# Nanobody design against isopentenyl-diphosphate delta-isomerase

The target was isopentenyl-diphosphate delta-isomerase from Planctomycetes bacterium Poly30.

Target sequence: MSADQDPAMSPWGPRASEKLILVNEGDEVVGTATRAACHEGDGLLHRAFSVYLFDALGRLMIHRRHGSKPLWPGFWSNSCCSHPRHGEDVLEAARRRTKEELGLDVELVPIHRYAYRARYGDVGSEYELVHVFVGRCDPEEIDPDPEEIADLRLFDVEAMDEAIGEESIFTPWFRMAWPTVKERWEKALA

Starting nanobody, numbered sequentially along the chain: QVQLQESGGGLVQAGGSLRLSCTASGRTFSSLEFGWFRQAPGKEREFVATVQSYRGRTDYADSVKGRFTISRDNAKNTVYLQMNSLKPEDTAVYYCAAGFLAFSRDESKYKYWGQGTQVTVSS

Structure prediction before any mutation:
Amino acid sequence: MSADQDPAMSPWGPRASEKLILVNEGDEVVGTATRAACHEGDGLLHRAFSVYLFDALGRLMIHRRHGSKPLWPGFWSNSCCSHPRHGEDVLEAARRRTKEELGLDVELVPIHRYAYRARYGDVGSEYELVHVFVGRCDPEEIDPDPEEIADLRLFDVEAMDEAIGEESIFTPWFRMAWPTVKERWEKALA
Amino acid sequence: QVQLQESGGGLVQAGGSLRLSCTASGRTFSSLEFGWFRQAPGKEREFVATVQSYRGRTDYADSVKGRFTISRDNAKNTVYLQMNSLKPEDTAVYYCAAGFLAFSRDESKYKYWGQGTQVTVSS
Repeated sequence: MSADQDPAMSPWGPRASEKLILVNEGDEVVGTATRAACHEGDGLLHRAFSVYLFDALGRLMIHRRHGSKPLWPGFWSNSCCSHPRHGEDVLEAARRRTKEELGLDVELVPIHRYAYRARYGDVGSEYELVHVFVGRCDPEEIDPDPEEIADLRLFDVEAMDEAIGEESIFTPWFRMAWPTVKERWEKALA
Repeated sequence: QVQLQESGGGLVQAGGSLRLSCTASGRTFSSLEFGWFRQAPGKEREFVATVQSYRGRTDYADSVKGRFTISRDNAKNTVYLQMNSLKPEDTAVYYCAAGFLAFSRDESKYKYWGQGTQVTVSS
């Protein structure tokens, strides 16, 4: 049996069979599907979250996706993105993954919600209804998971505005959400 | 938008030391990553050293490792190249370069470039 046909050998990793929450554009649950099914082809609309963490100087923590990621490997993105598990509250999922991926236990504030689809060549797609959260970080406390994060940086807002237009560098969901995050983060964290 | 200005070049005897400086305009200095590159007459421009914006990690060309030190001072918007134990083969025009996410030996990662400063090492 080739690696492509064994769930443990899936290009979507050992969590390929993990159930995600299918939603409509109103964020109503309509079912579940495996992580693999949600990202194959043009994708299935599923609930997700994005976290944007700012330090005390107002710099955004961004990360470089690990080279083993099936979609947008090596691209730079916001602080943390993932999916709630079936039955999991999206805020609690965002806190859990932020702790797992960055070693940070932070308070998160919802600021935005949007749906998008983006195709990555012939590999697959993201098709997500995204809950966007902001929070604070202490750069001295960041302890990144090397299996998820290849690199990280702290960017002031003006530098981020100047850099974000590079489609070959930044993930499409980060580029899409950045204008709204930039507009709202300070008030949300005041 | 970012402008870079090198200084500190000149003539120095073999075995001597020289410190190059690069000042950067603009408000994005702390987010920029910097490199030093050099070009000797008739040769391709080559990587010398680079410094990261986050936690100050550095990388060096093998030919200068142990003799050159790159550093940055965010309060002064300045990057330095301390060059010790200079050799005639270090003679070149030295360029400061900058870019976002540019911590790399690959010069194509650096969007902004200074005009260069001449370093001449006499035997």

All structures and effects on binding described here came from computation, and none was measured.

## Round 1: S31E/F100Y/L101Q

In the binder's CDR1, S31 lay against target F155 and hydrogen-bonded to D156. In CDR3, F100 covered target F155, A159, E162 and A163, while L101 touched W76, R153, F155 and F170.

The variant ranked far below the starting design and had no reliable pose. An acid beside D156 and polar groups on a largely hydrophobic patch were both plausible causes.

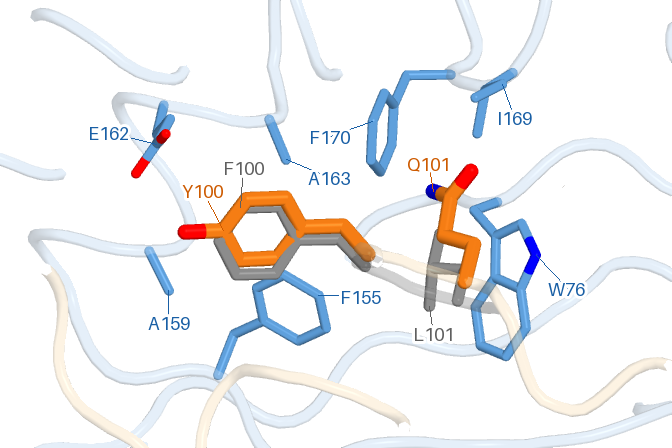
L101Q and F100Y near target W76, F155, A159 and F170, with old side chains in gray, new ones in orange and target residues in blue. These views use one predicted model apiece and draw its polar contacts as dashes; a bond that most other predictions lack is treated as absent in the text.

## Round 2: Y54K

The CDR2 residue Y54 rested on the target strand at L152, R153 and L154.

This change was predicted to weaken binding sharply. K54 only grazed L154, and binder S31 and R55 lost hydrogen bonds to the target backbone. A new salt bridge from binder K111 to target E166 did not compensate. The broad ring probably seated the loop in a way lysine could not.

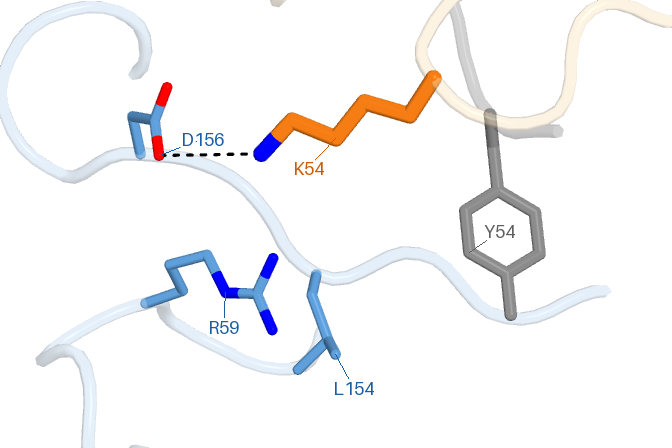
Y54K beside target R59, L154 and D156.

## Round 3: Q52K/G56S/F100L

In CDR2, Q52 leaned on target R153 and G56 made no lasting contact. F100 sat on the patch around target F155.

The combination ranked higher and became the current lead. K52 formed a salt bridge with target D151, despite lying near the like-charged R153, and S56 stayed off the target. L100 kept the F155, A159 and E162 contacts. Binder K111 gained a salt bridge to E162, and Y54 a hydrogen bond to the P139 backbone, while L101 left F170. The new charge pairs may have helped, but this round could not assign credit.

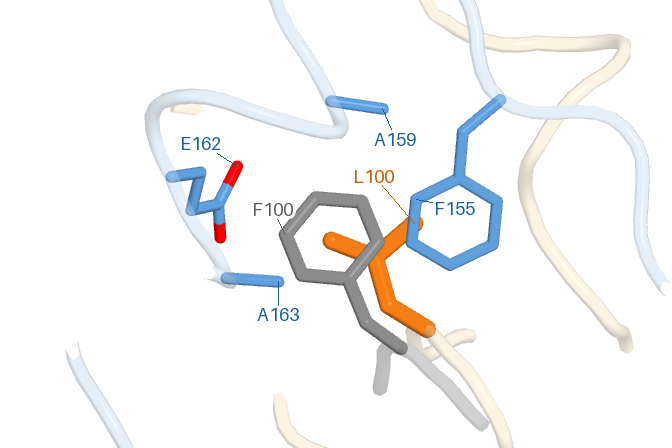
F100L against target F155, A159, E162 and A163.

## Round 4: E33D/K52I/L100F

Binder E33, in CDR1, packed against target R153 and formed a salt bridge with it. K52 paired with target D151, and L100 touched F155, A159 and E162.

Predicted binding weakened. The shorter D33 kept the salt bridge but not the packing. I52 could not pair with D151, though binder R57 took over that role. F100 reached A163, and the K111–E162 bridge disappeared. Any of these losses might have contributed.

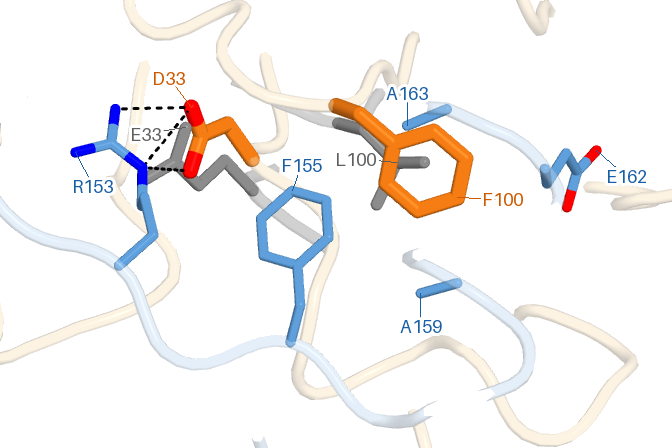
L100F and E33D near target R153, F155 and E162.

## Round 5: S31G/R55H/L100Q

Binder S31 touched target F155 and bonded to the D156 backbone. R55, in CDR2, hydrogen-bonded to the backbone of target P139 and I142, and L100 lay on F155.

The ranking fell steeply, and no dependable pose emerged. Histidine may have lacked arginine's reach, while glutamine and glycine probably made poorer partners for F155.

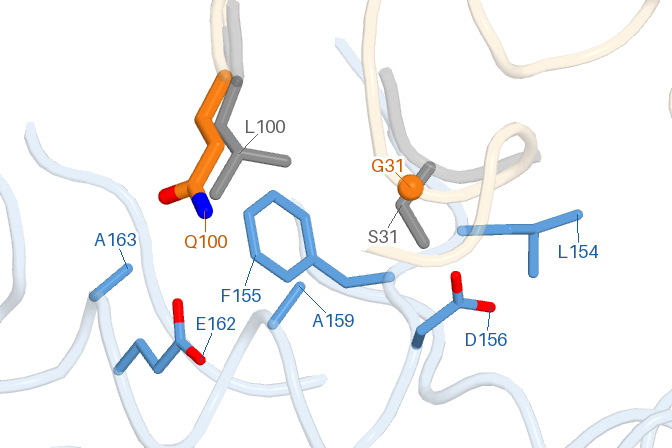
L100Q and S31G near target F155, D156 and A159.

## Round 6: S31A/R55N/L101F

Binder S31 and R55 held the target backbone at D156 and at P139 and I142, respectively. L101 nestled among target W76, R153 and F155.

This variant ranked much lower and could not be placed with confidence. Losing the serine hydroxyl, shortening residue 55 or crowding the L101 site could each have been responsible.

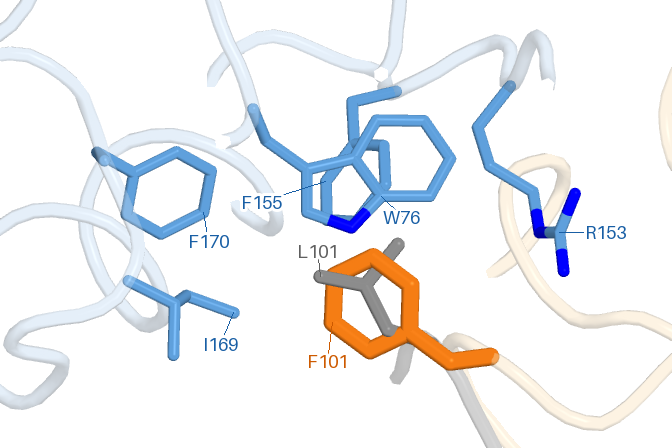
L101F among target W76, R153, F155 and F170.

## Round 7: Y54Q/L100N/L101M

Binder Y54 covered target L152 and L154 and bonded to the P139 backbone. L100 and L101 both contacted target F155.

Binding was predicted to be far weaker, with the pose left uncertain. Replacing both a ring and a leucine with amides probably removed too much hydrophobic surface. Methionine's effect could not be separated.

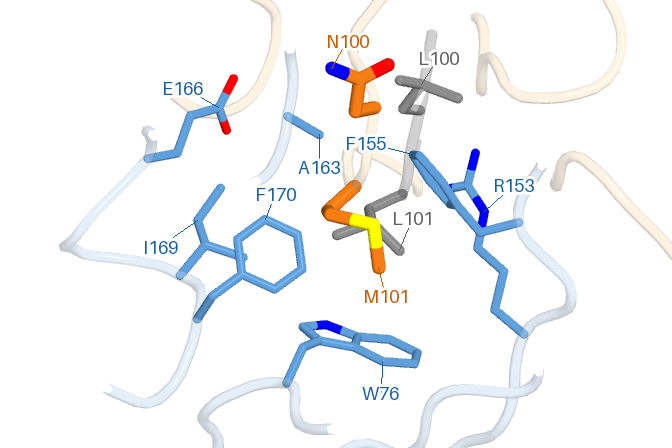
L101M and L100N near target W76, R153 and F155.

## Round 8: T28S

The CDR1 residue T28 rested against E158 and A159 on a target helix.

The change was predicted to strengthen binding and joined Q52K/G56S/F100L in the current lead. S28 traded that packing for a hydrogen bond to target D156, and binder S31 gained one to the L154 backbone. Removing the methyl group apparently let CDR1 settle into better hydrogen-bonding geometry.

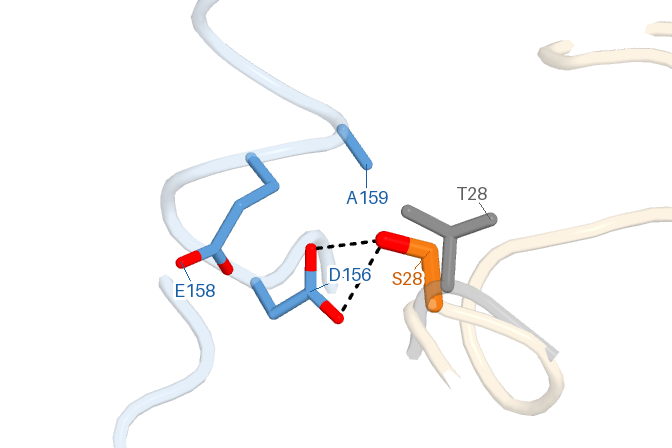
T28S beside target D156, E158 and A159.

## Round 9: L100F

Binder L100 touched target F155, A159 and E162.

Restoring phenylalanine on its own lowered the ranking. F100 touched the same residues, and binder L101 regained target F170. However, the K111–E162 salt bridge and the S31 bond to the L154 backbone were lost. The larger ring seemed to disturb surrounding polar contacts, suggesting that leucine had contributed in round 3.

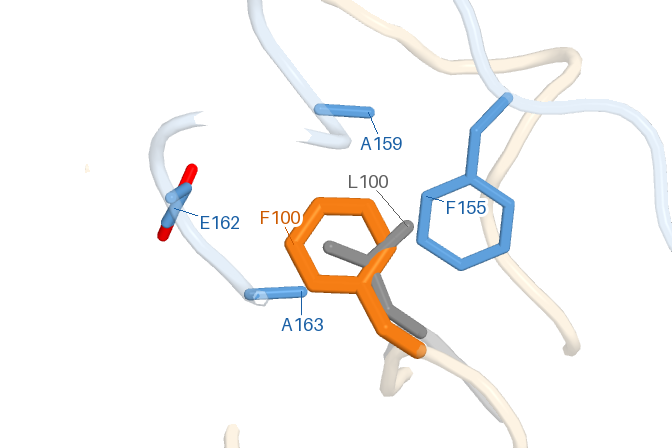
L100F against target F155, A159 and E162.

## Round 10: S31Y/Y54V/R55K

Binder S31 bonded to the backbone of target L154 and D156. Y54 lay on L152 and L154, and R55 bonded to the P139 and I142 backbone.

The variant ranked far below the current lead. Its pose shifted, with Y31 on F155 and A159, V54 on R153, and K55 without a stable contact. The S28–D156 bond also went. Added bulk in CDR1 and a looser CDR2 grip probably displaced the binder, and lysine's charge did not reproduce arginine's contacts.

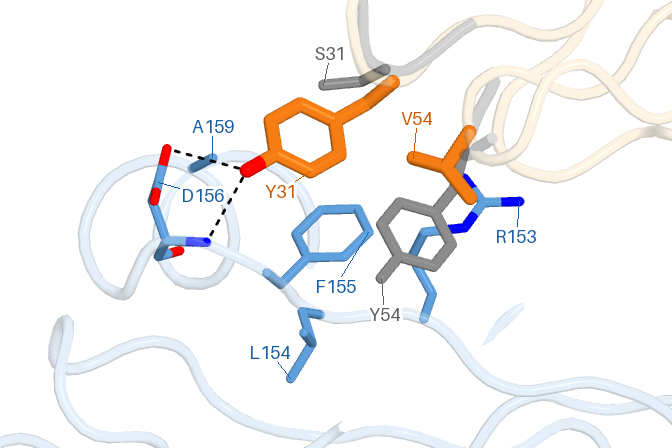
S31Y and Y54V near target R153, F155 and D156.

## Round 11: S30D/S53H/Y54I

Binder S30, in CDR1, hydrogen-bonded to target R59. S53, in CDR2, only brushed R153, while Y54 covered L152 and L154 and bonded to P139.

A large loss of binding was predicted. D30 formed no salt bridge with R59, although H53 packed against R153 and bonded to the L154 backbone. I54 kept the leucine contacts, but neither it nor R55 bonded to P139, and S31 lost its L154 bond. Hydrophobicity at position 54 may have been insufficient without tyrosine's shape and hydroxyl.

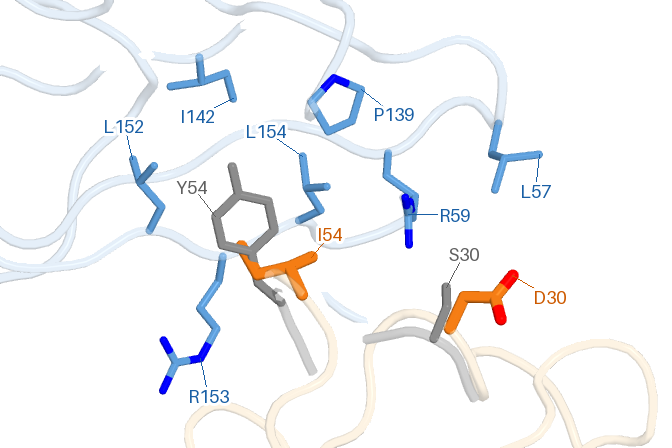
Y54I and S30D near target R59, P139, L152 and L154.

## Round 12: S28L/Y54N/F103Y

Binder S28 bonded to target D156, Y54 lay across L152 and L154, and F103 in CDR3 had only a glancing contact with R153.

The design dropped far down the ranking and gave no credible pose. Leucine could not supply the S28 hydrogen bond, and asparagine probably covered the target leucines poorly. F103Y's role remained unknown.

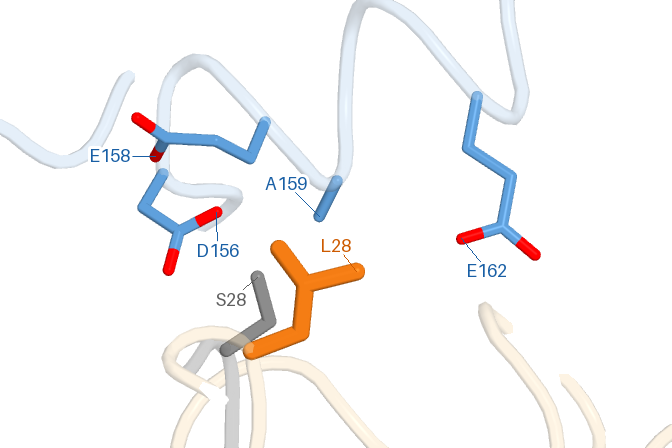
S28L near target D156, E158 and A159.

## Round 13: E33D/S56G/L100F

Binder E33 paired with and packed against target R153, S56 had no persistent contact, and L100 lay on F155, A159 and E162.

These changes ranked lower. D33 again kept only the salt bridge, G56 stayed off the target, and Y54 lost its P139 bond. As with every return to F100, the K111–E162 bridge vanished, so L100F was a likely contributor.

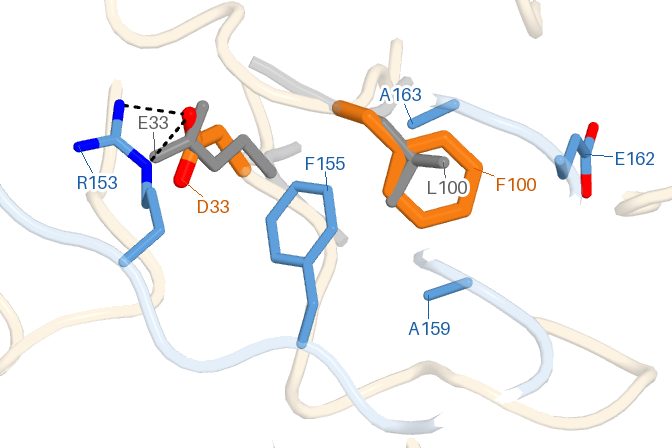
L100F and E33D beside target R153, F155 and A159.

## Round 14: S28T/E33D/K52A

Binder S28 bonded to target D156, while E33 and K52 formed salt bridges with R153 and D151, respectively.

The set was predicted to weaken binding. T28 returned to E158 and A159, and S31 lost its L154 bond, reversing round 8. D33 kept its bridge, and A52 scarcely reached R153. Binder R57 picked up D151, which apparently could not offset the losses.

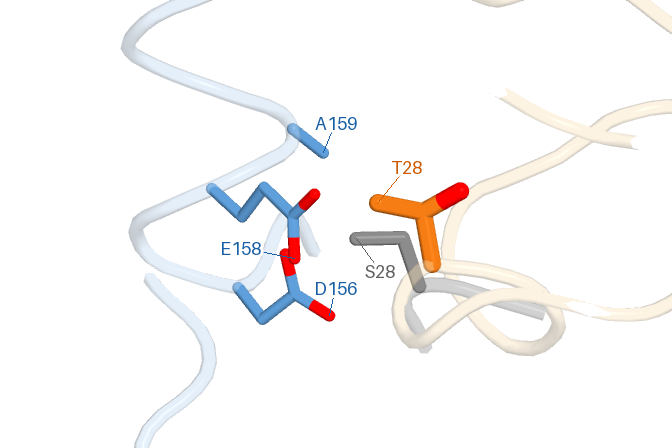
S28T near target D156, E158 and A159.

## Round 15: E33I/S53T/Y112F

Binder E33 paired with target R153, which S53 touched lightly. Y112, in CDR3, hydrogen-bonded to target E162.

The variant ranked much lower, with no trustworthy pose. Isoleucine removed the charge facing R153 and phenylalanine the hydroxyl facing E162, and either loss may have mattered.

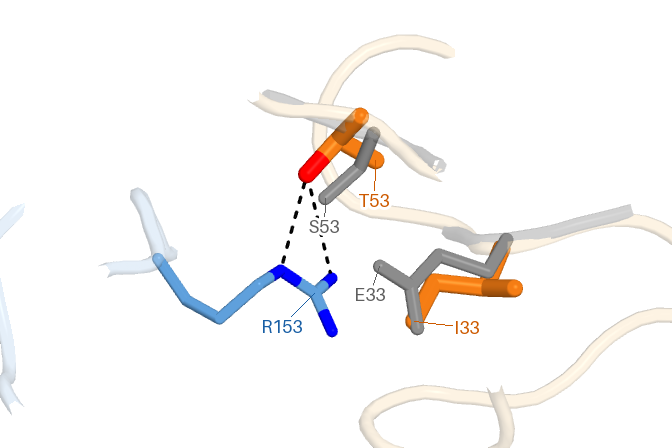
E33I and S53T beside target R153.

## The final design

The best design was the round 8 lead, carrying T28S/Q52K/G56S/F100L. It ranked above the start and had a confidently predicted interface.

Final sequence: QVQLQESGGGLVQAGGSLRLSCTASGRSFSSLEFGWFRQAPGKEREFVATVKSYRSRTDYADSVKGRFTISRDNAKNTVYLQMNSLKPEDTAVYYCAAGLLAFSRDESKYKYWGQGTQVTVSS

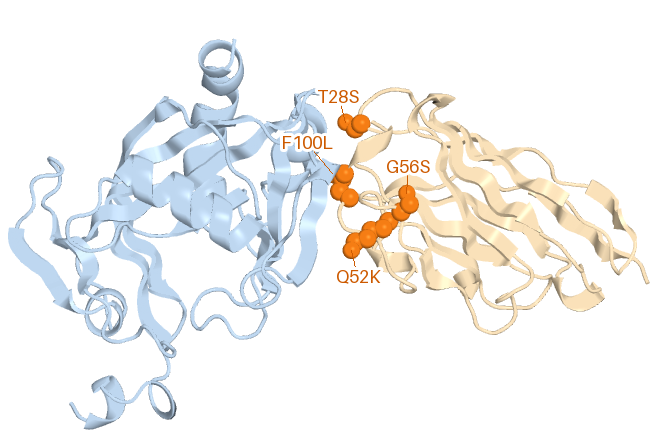
The final complex, with the target in pale blue, the binder in pale orange and side chains that differ from the start as orange spheres.

## What the predictions favored

The interface centered on the target strand from D151 to F155 and the helix after it. The predictions favored binder leucines at 100 and 101 against F155, and tyrosine at 54 over L152 and L154. Small hydroxyl side chains suited CDR1, with serines at 28, 30 and 31 bonding to target D156, R59 and the nearby backbone.

Around this core, the best design matched charges: binder E33 with target R153, K52 with D151, R27 with E158, and K111 with E162. Binder Y112 also bonded to E162, and R55 reached the P139 and I142 backbone.

Single changes argued against lysine at 54, phenylalanine at 100 and threonine at 28. Every variant that replaced S31, E33, Y54, R55 or L101, or put a polar residue at 100, also ranked lower. Most of those carried several changes, so they offered weaker evidence about any one position.